Interviewer: This site on 6,7-dimethyl-8-ribityllumazine synthase mixes aromatic rings and histidines with charged side chains and exposed backbone. How does a small binder cover the oily parts while satisfying the polar ones? Here are the sequences.

Target: MATALKNLNEYNTATFADMSDKKFGIVVAEWHKDITDALSNGAIETLLKHGAQKENIFRNTVPGSFELTLGAQFLAQHEEIDAVICIGVVIKGDTKHDDYINHAVANGLTNVSLKYNKPVAFGLVTTNNLEQALDRAGGKHGNKGVEAAAAVIHMLSF

Starting minibinder: SKQTFREAYDLVMSEIENADPDDFKSGDEIVEWIVEQGLVNPDDLTDDEIVAIHEAAVQLNMRMKQ

Predicted starting complex, target first:
């Protein structure tokens, strides 16, 4: 029953501040570029929907997901950047390398966020195959980049 | 015998130092390579220790490319 909420996935956007005076870094891994581009487009569209100005959104690429942490630091260290959104994809293989990458990135982004006292959103998609990743990049299950951008907007509205 | 953190760290750093730094296009490939080569025994170290070694290896590779 949805009588208490109009949309169960909906954040309470009535408290979201206008983003027109905010500057955003977006760090995108080149690994699986078609998917990461779709995720980053979702994030950018979400920022624009909430008032962010296109010229205040700074998109940079890094080689892979493991480099998202240093990429985030390069952007977050600039006083004018208010928040950073990190976008990456890891496809599970026969080994534990995906677990190690996810662990390193999650820990590293938390450290960057706390070091610079800025929201750093973690838009990493980890799936068993490319089709599942596409479903989370604007397909059947939404867009993880949109969710990451919404989280950043929420934290900046805090 | 059980692999220690120092033994794993020294082995990985030595192998990265001896590799062609341009063979790795990203840190993800370095992590995958370390796992594929079996340089670190996952039963002997914690995940935090293993990730610390991966981080050091990626940083060494970045310095070698400069």

Designer: Mainly through its second and third helices. All the structures and effects here are a model's predictions, plausible but unverified. Each round changes the template, meaning the best binder so far, and the residues it touches are the target's.

Interviewer: We begin with E32R and E55D. The binder's E32 lies against H97, and E55 against F66. Would the pair bind any differently?

Designer: Yes, far more weakly, the model predicts. It finds no reliable pose, so neither the charge reversal nor the shortened acid can be singled out.

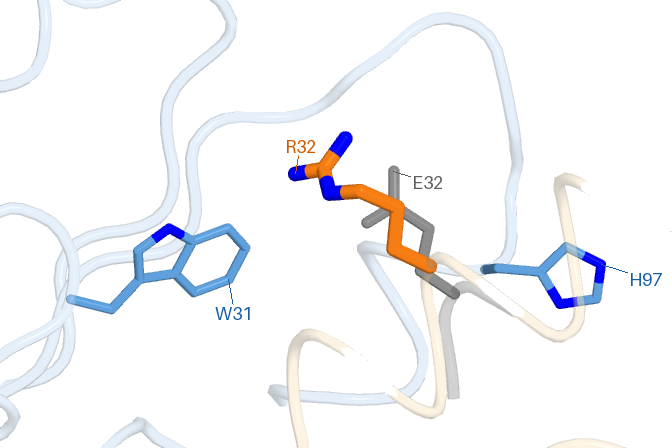
E32R near target W31 and H97, with the old side chain gray, the new one orange and target residues blue. Each close-up shows one of several predicted models, with close polar atoms joined by dashes; only those that persist from model to model count as bonds in the text.

Interviewer: How would you characterise the effect of V51I, where the third helix meets target H103 and A104?

Designer: The predicted bound state is essentially unaltered. Isoleucine also reaches Y100, but the binder's D48 loses its hydrogen bond to H103, perhaps cancelling the gain. Valine stays.

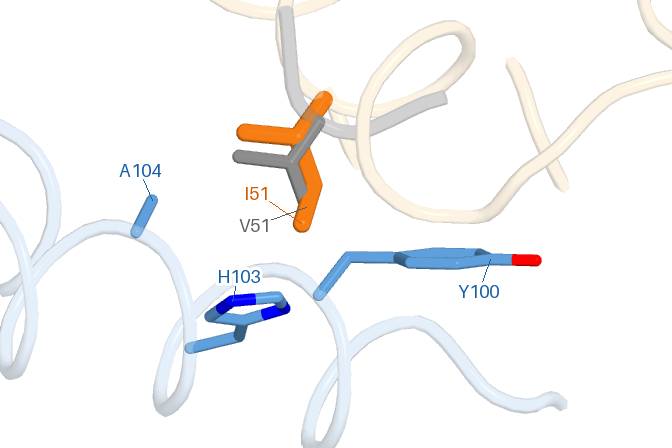
V51I beside target Y100, H103 and A104.

Interviewer: G27 starts the second helix, its backbone hydrogen-bonded to target E67. Tighter or looser after G27A?

Designer: Much looser in the prediction, with no dependable pose. The backbone probably approaches E67 so closely that even a methyl group is too much.

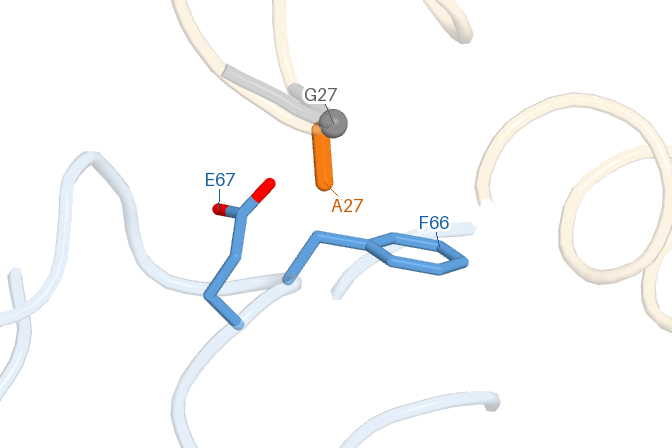
G27A overlaid on the template's pose, with target F66 and E67.

Interviewer: I50 rests on target Y100. Could I50V boost binding?

Designer: No, predicted binding stays level. Valine still touches the ring, so the extra carbon seems to matter little. The template keeps isoleucine.

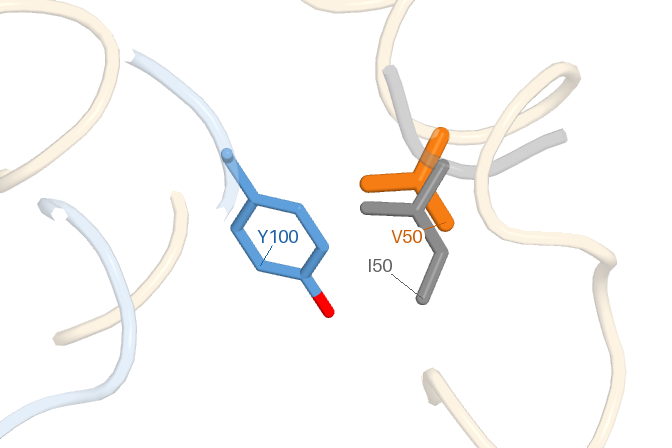
I50V beside target Y100.

Interviewer: Back to E55, against target F66. Would E55A make a difference?

Designer: Essentially none is predicted. Alanine retains the contact, suggesting that the part nearest the backbone does the work and the acid is dispensable. The change isn't kept.

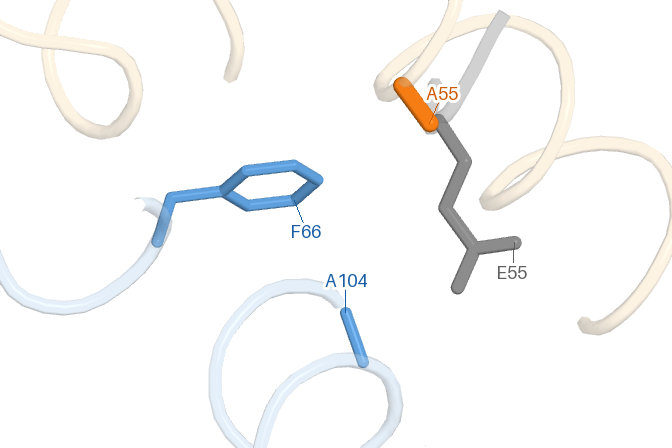
E55A with target F66 and A104.

Interviewer: What does E55L, at that same F66 contact, do to the bound state?

Designer: It is predicted to destabilise it, and the pose becomes uncertain. Leucine's branched bulk may fit poorly where a small alanine or flexible glutamate is tolerated.

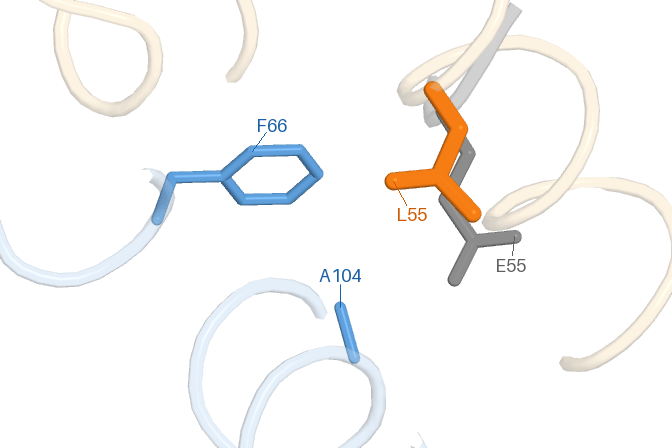
E55L with target F66 and A104.

Interviewer: D48, on the third helix, hydrogen-bonds to target H103. Tighter or looser with D48Y?

Designer: Far looser, by prediction, with no trustworthy placement. That bond vanished at little net cost with V51I, so the ring's bulk may be the greater problem.

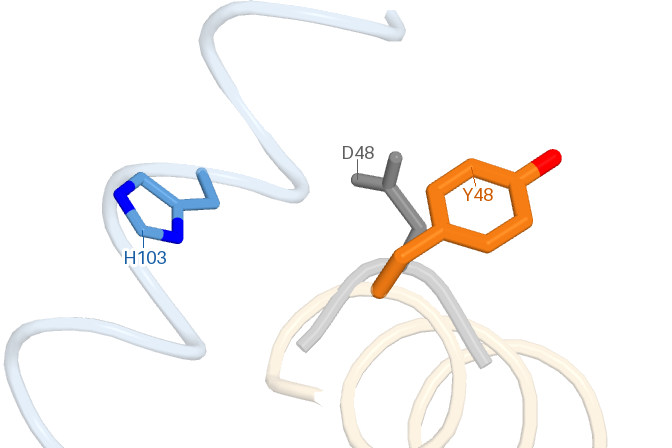
D48Y near target H103.

Interviewer: Could D28Q with D48S boost binding? D48 has its bond to H103. D28 nestles against target G64, S65 and I101 and hydrogen-bonds to the backbone of S65 and F66, close to the like-charged E67.

Designer: No, binding is expected to fall, and the pose is unresolved. Aspartate is well suited to accepting bonds from backbone amides at the start of a target helix, which may outweigh the repulsion. But D48S could share the blame.

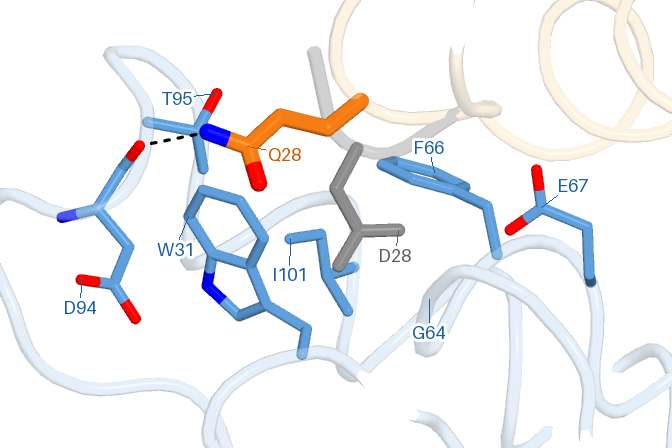
D28Q among target W31, G64, F66, E67, D94, T95 and I101.

Interviewer: Now D28S, at those same backbone bonds, with V31I. The binder's V31 touches target F66, H97 and I101. Would binding differ?

Designer: Yes, it is predicted to be far weaker, without a credible pose. Serine may fall short of the backbone, or isoleucine may crowd its neighbours. This round can't separate them.

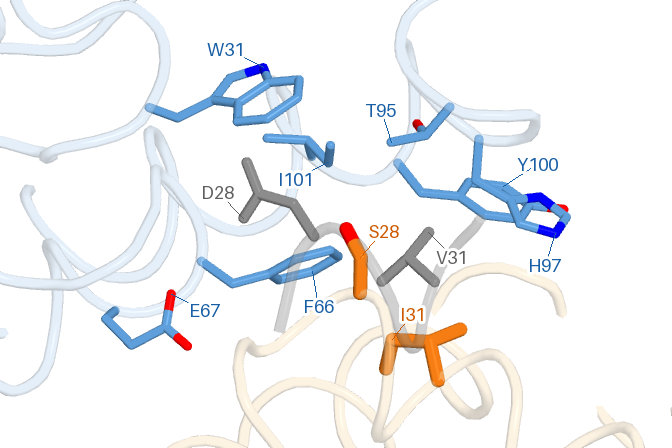
D28S and V31I with target W31, F66, E67, T95, H97, Y100 and I101.

Interviewer: H54, on the third helix, contacts target F66 and Y100. How does H54F affect the bound state?

Designer: It is about as stable as before in the model. Phenylalanine touches both partners, so either ring seems to serve. The template is still the starting design.

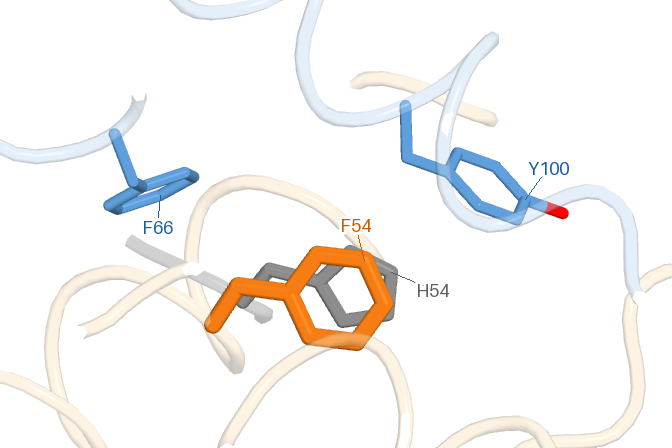
H54F with target F66 and Y100.

Interviewer: D47, also on that helix, only grazes target K96, Y100 and H103. Tighter or looser after D47I?

Designer: Tighter, the prediction says. Isoleucine settles against Y100 and H103, probably covering ring surfaces that a short, water-loving acid could not. D47I enters the template.

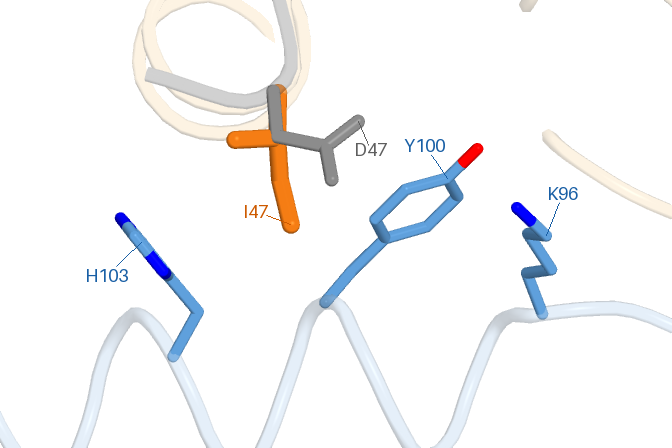
D47I with target K96, Y100 and H103.

Interviewer: Could E32L with P42E boost binding? E32 lies on target H97, while P42, in a binder loop, just brushes Y100.

Designer: Yes, it likely does, and both are carried forward. L32 keeps the H97 contact, and E42 leans on Y100 and hydrogen-bonds to it. The binder's E29 now meets target W31, while V35 loses H97. The new bond or the oilier surface could be responsible, since neither change is isolated.

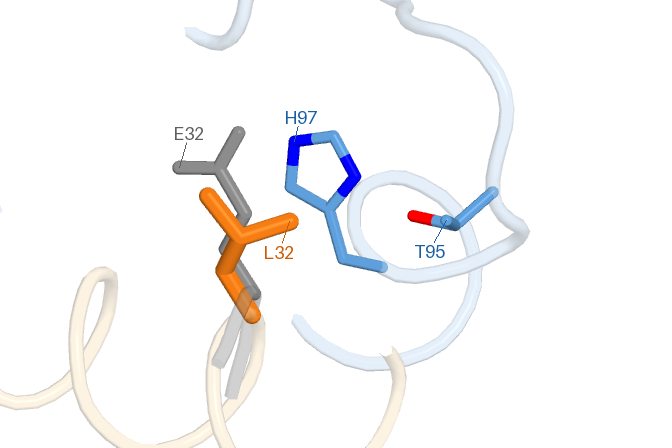
E32L with target T95 and H97.

Interviewer: That leaves V35, on the second helix, touching target T95 and Y100. Would V35L bind any differently?

Designer: Yes, more strongly, as modelled. Leucine holds both contacts and recovers H97, while the binder's D28 and L32 now meet target W31. Its longer reach seems to fill a gap and seat the helix better. It joins the template.

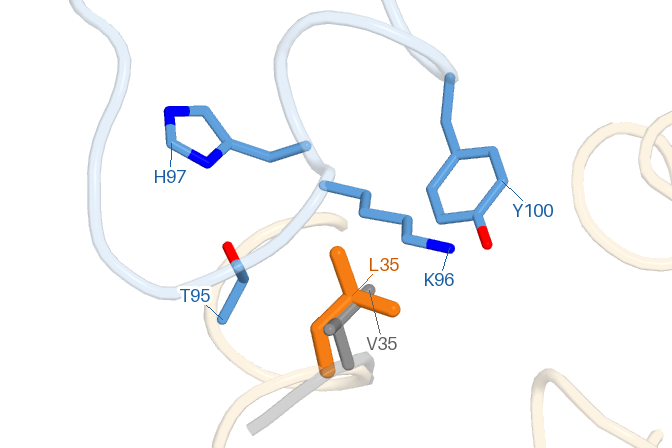
V35L with target T95, K96, H97 and Y100.

Interviewer: Take E42R with I47W. E42 has its bond and contact with target Y100, and I47 sits on Y100 and H103. What happens to the bound state?

Designer: It is predicted to be greatly destabilised, with no convincing pose. Tryptophan may be too large, and arginine reverses a charge, but the pair alone can't apportion the loss.

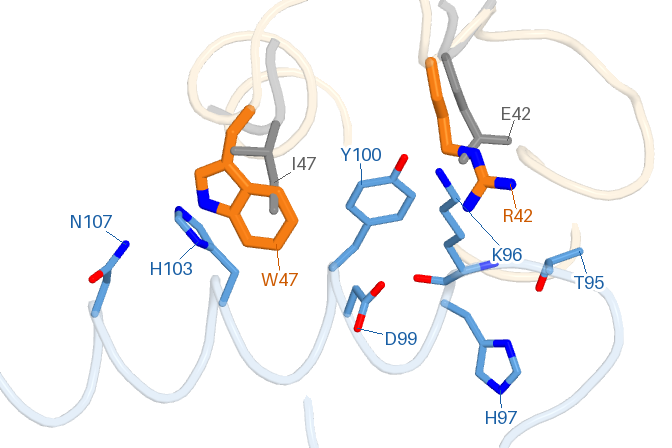
I47W and E42R overlaid on the template's pose, with target T95, K96, H97, D99, Y100, H103 and N107.

Interviewer: H54 still contacts target F66 and Y100. Tighter or looser with H54E?

Designer: Looser, in the model. Glutamate keeps Y100 but loses F66. Since histidine and phenylalanine both span the two, a ring probably suits this spot better than a flexible acid.

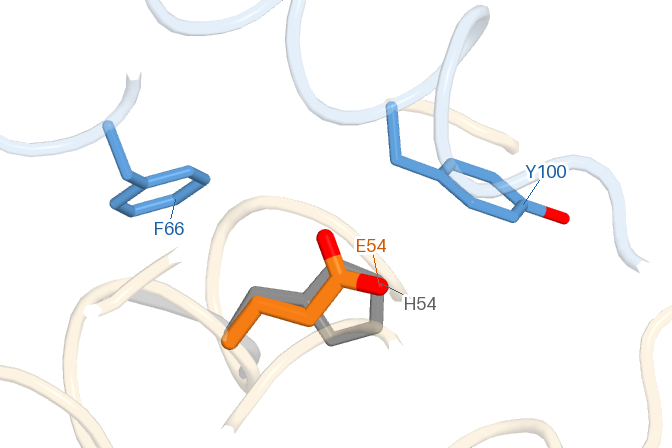
H54E with target F66 and Y100.

Interviewer: Could G27R with V58Y boost binding? G27 makes the backbone bond to target E67, and V58, on the third helix, touches F66.

Designer: No, predicted binding drops sharply and no pose is well supported. Arginine might seem a natural partner for E67, but even alanine fared badly here, so crowding is plausible. Tyrosine's contribution is unknown.

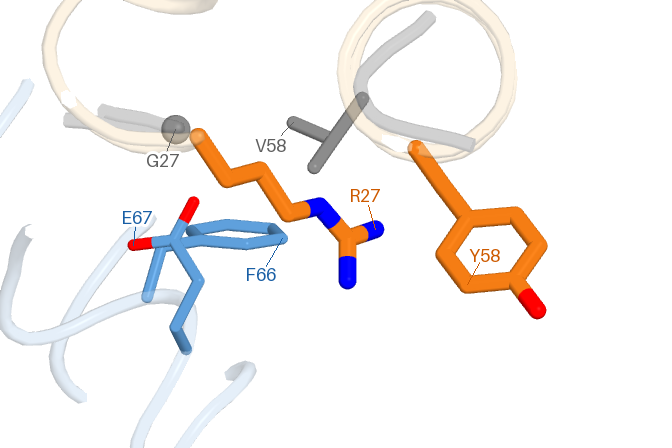
G27R and V58Y overlaid on the template's pose, with target F66 and E67.

Interviewer: Would E42R alone, replacing the glutamate bonded to target Y100, alter binding?

Designer: Yes, it is computed to be far weaker. Arginine still touches Y100, but now lies against T95 and bonds to its backbone instead. The binder's D28 and L32 both lose target W31. A positive charge near target K96 may be unwelcome, or the binder may be nudged out of place. This change could by itself explain the loss seen alongside I47W.

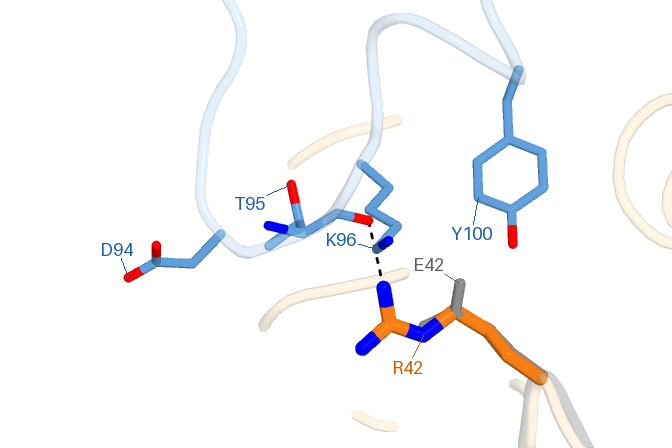
E42R with target D94, T95, K96 and Y100.

Interviewer: How would you describe the bound state after G27R with E36A? G27 bonds to target E67, and E36, on the second helix, scarcely reaches T95.

Designer: Heavily destabilised, by prediction, with the placement in doubt. E36A isn't isolated, but every variant lacking this glycine fares very poorly, which again suggests too little room.

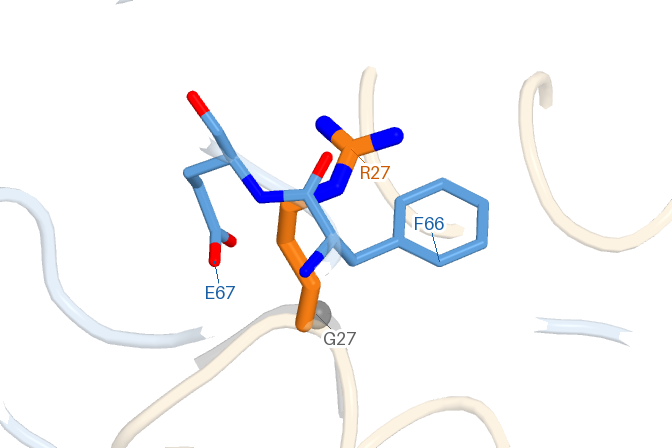
G27R overlaid on the template's pose, with target F66 and E67.

Interviewer: L32 touches target W31 and H97, and H54 touches F66 and Y100. Tighter or looser with L32M and H54F?

Designer: Tighter, the model predicts, and both are kept. Each retains its partners, while the binder's V51 loses Y100 and H103, so the contacts don't explain the gain. Flexible methionine may fit the rings better. H54F was neutral alone, but on an earlier template, so the credit remains open.

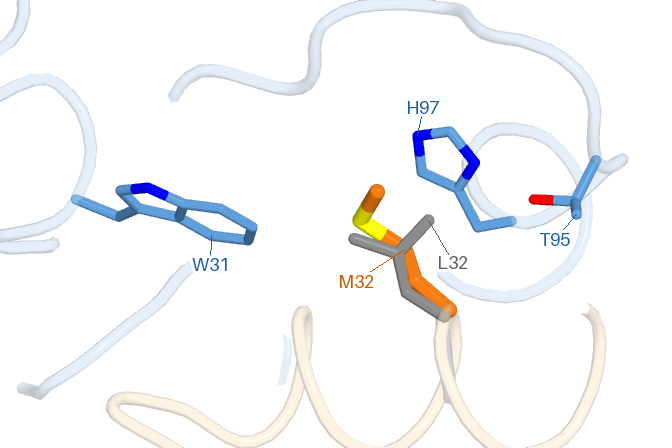
L32M with target W31, T95 and H97.

Interviewer: Which design comes out best overall?

Designer: That one, carrying E32M, V35L, P42E, D47I and H54F relative to the start. It is predicted to bind far better, and its interface is modelled with confidence.

Final sequence: SKQTFREAYDLVMSEIENADPDDFKSGDEIVMWILEQGLVNEDDLTIDEIVAIFEAAVQLNMRMKQ

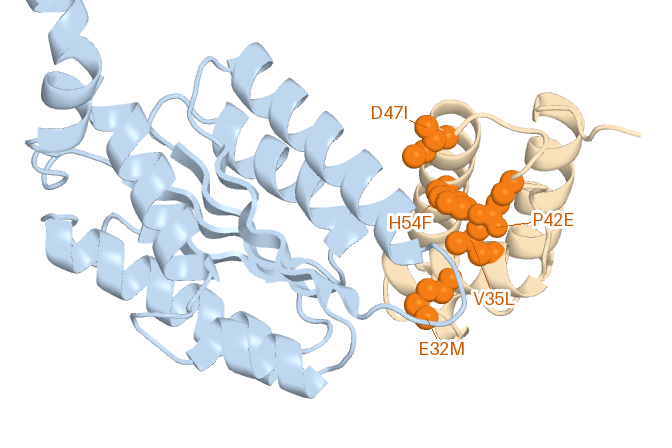
The final complex, with the target pale blue, the binder pale orange and side chains that differ from the start as orange spheres.

Interviewer: So what does this target want from a binder?

Designer: The predictions favour a close polar anchor beside well-fitted nonpolar packing. The anchor is the binder's G27, bonded to target E67, and probably D28, bonded to the S65 and F66 backbone, although D28 is only ever changed in pairs.

For packing, they favour leucine at binder position 35 against T95, H97 and Y100, isoleucine at 47 against Y100 and H103, and a ring at 54 spanning F66 and Y100. Methionine at 32, against target W31 and H97, and glutamate at 42, bonded to Y100, belong to the best design, though each arrives with another change. Valines at 31 and 58 help cover F66, and D48 bonds to H103. Positions 50 and 51 accept valine or isoleucine, and 55 accepts glutamate or alanine.

The predictions argue against replacing the glycine at 27, and against arginine at 42, tyrosine at 48, glutamate at 54 and leucine at 55. Extra nonpolar bulk appears to pay only where the target leaves room for it.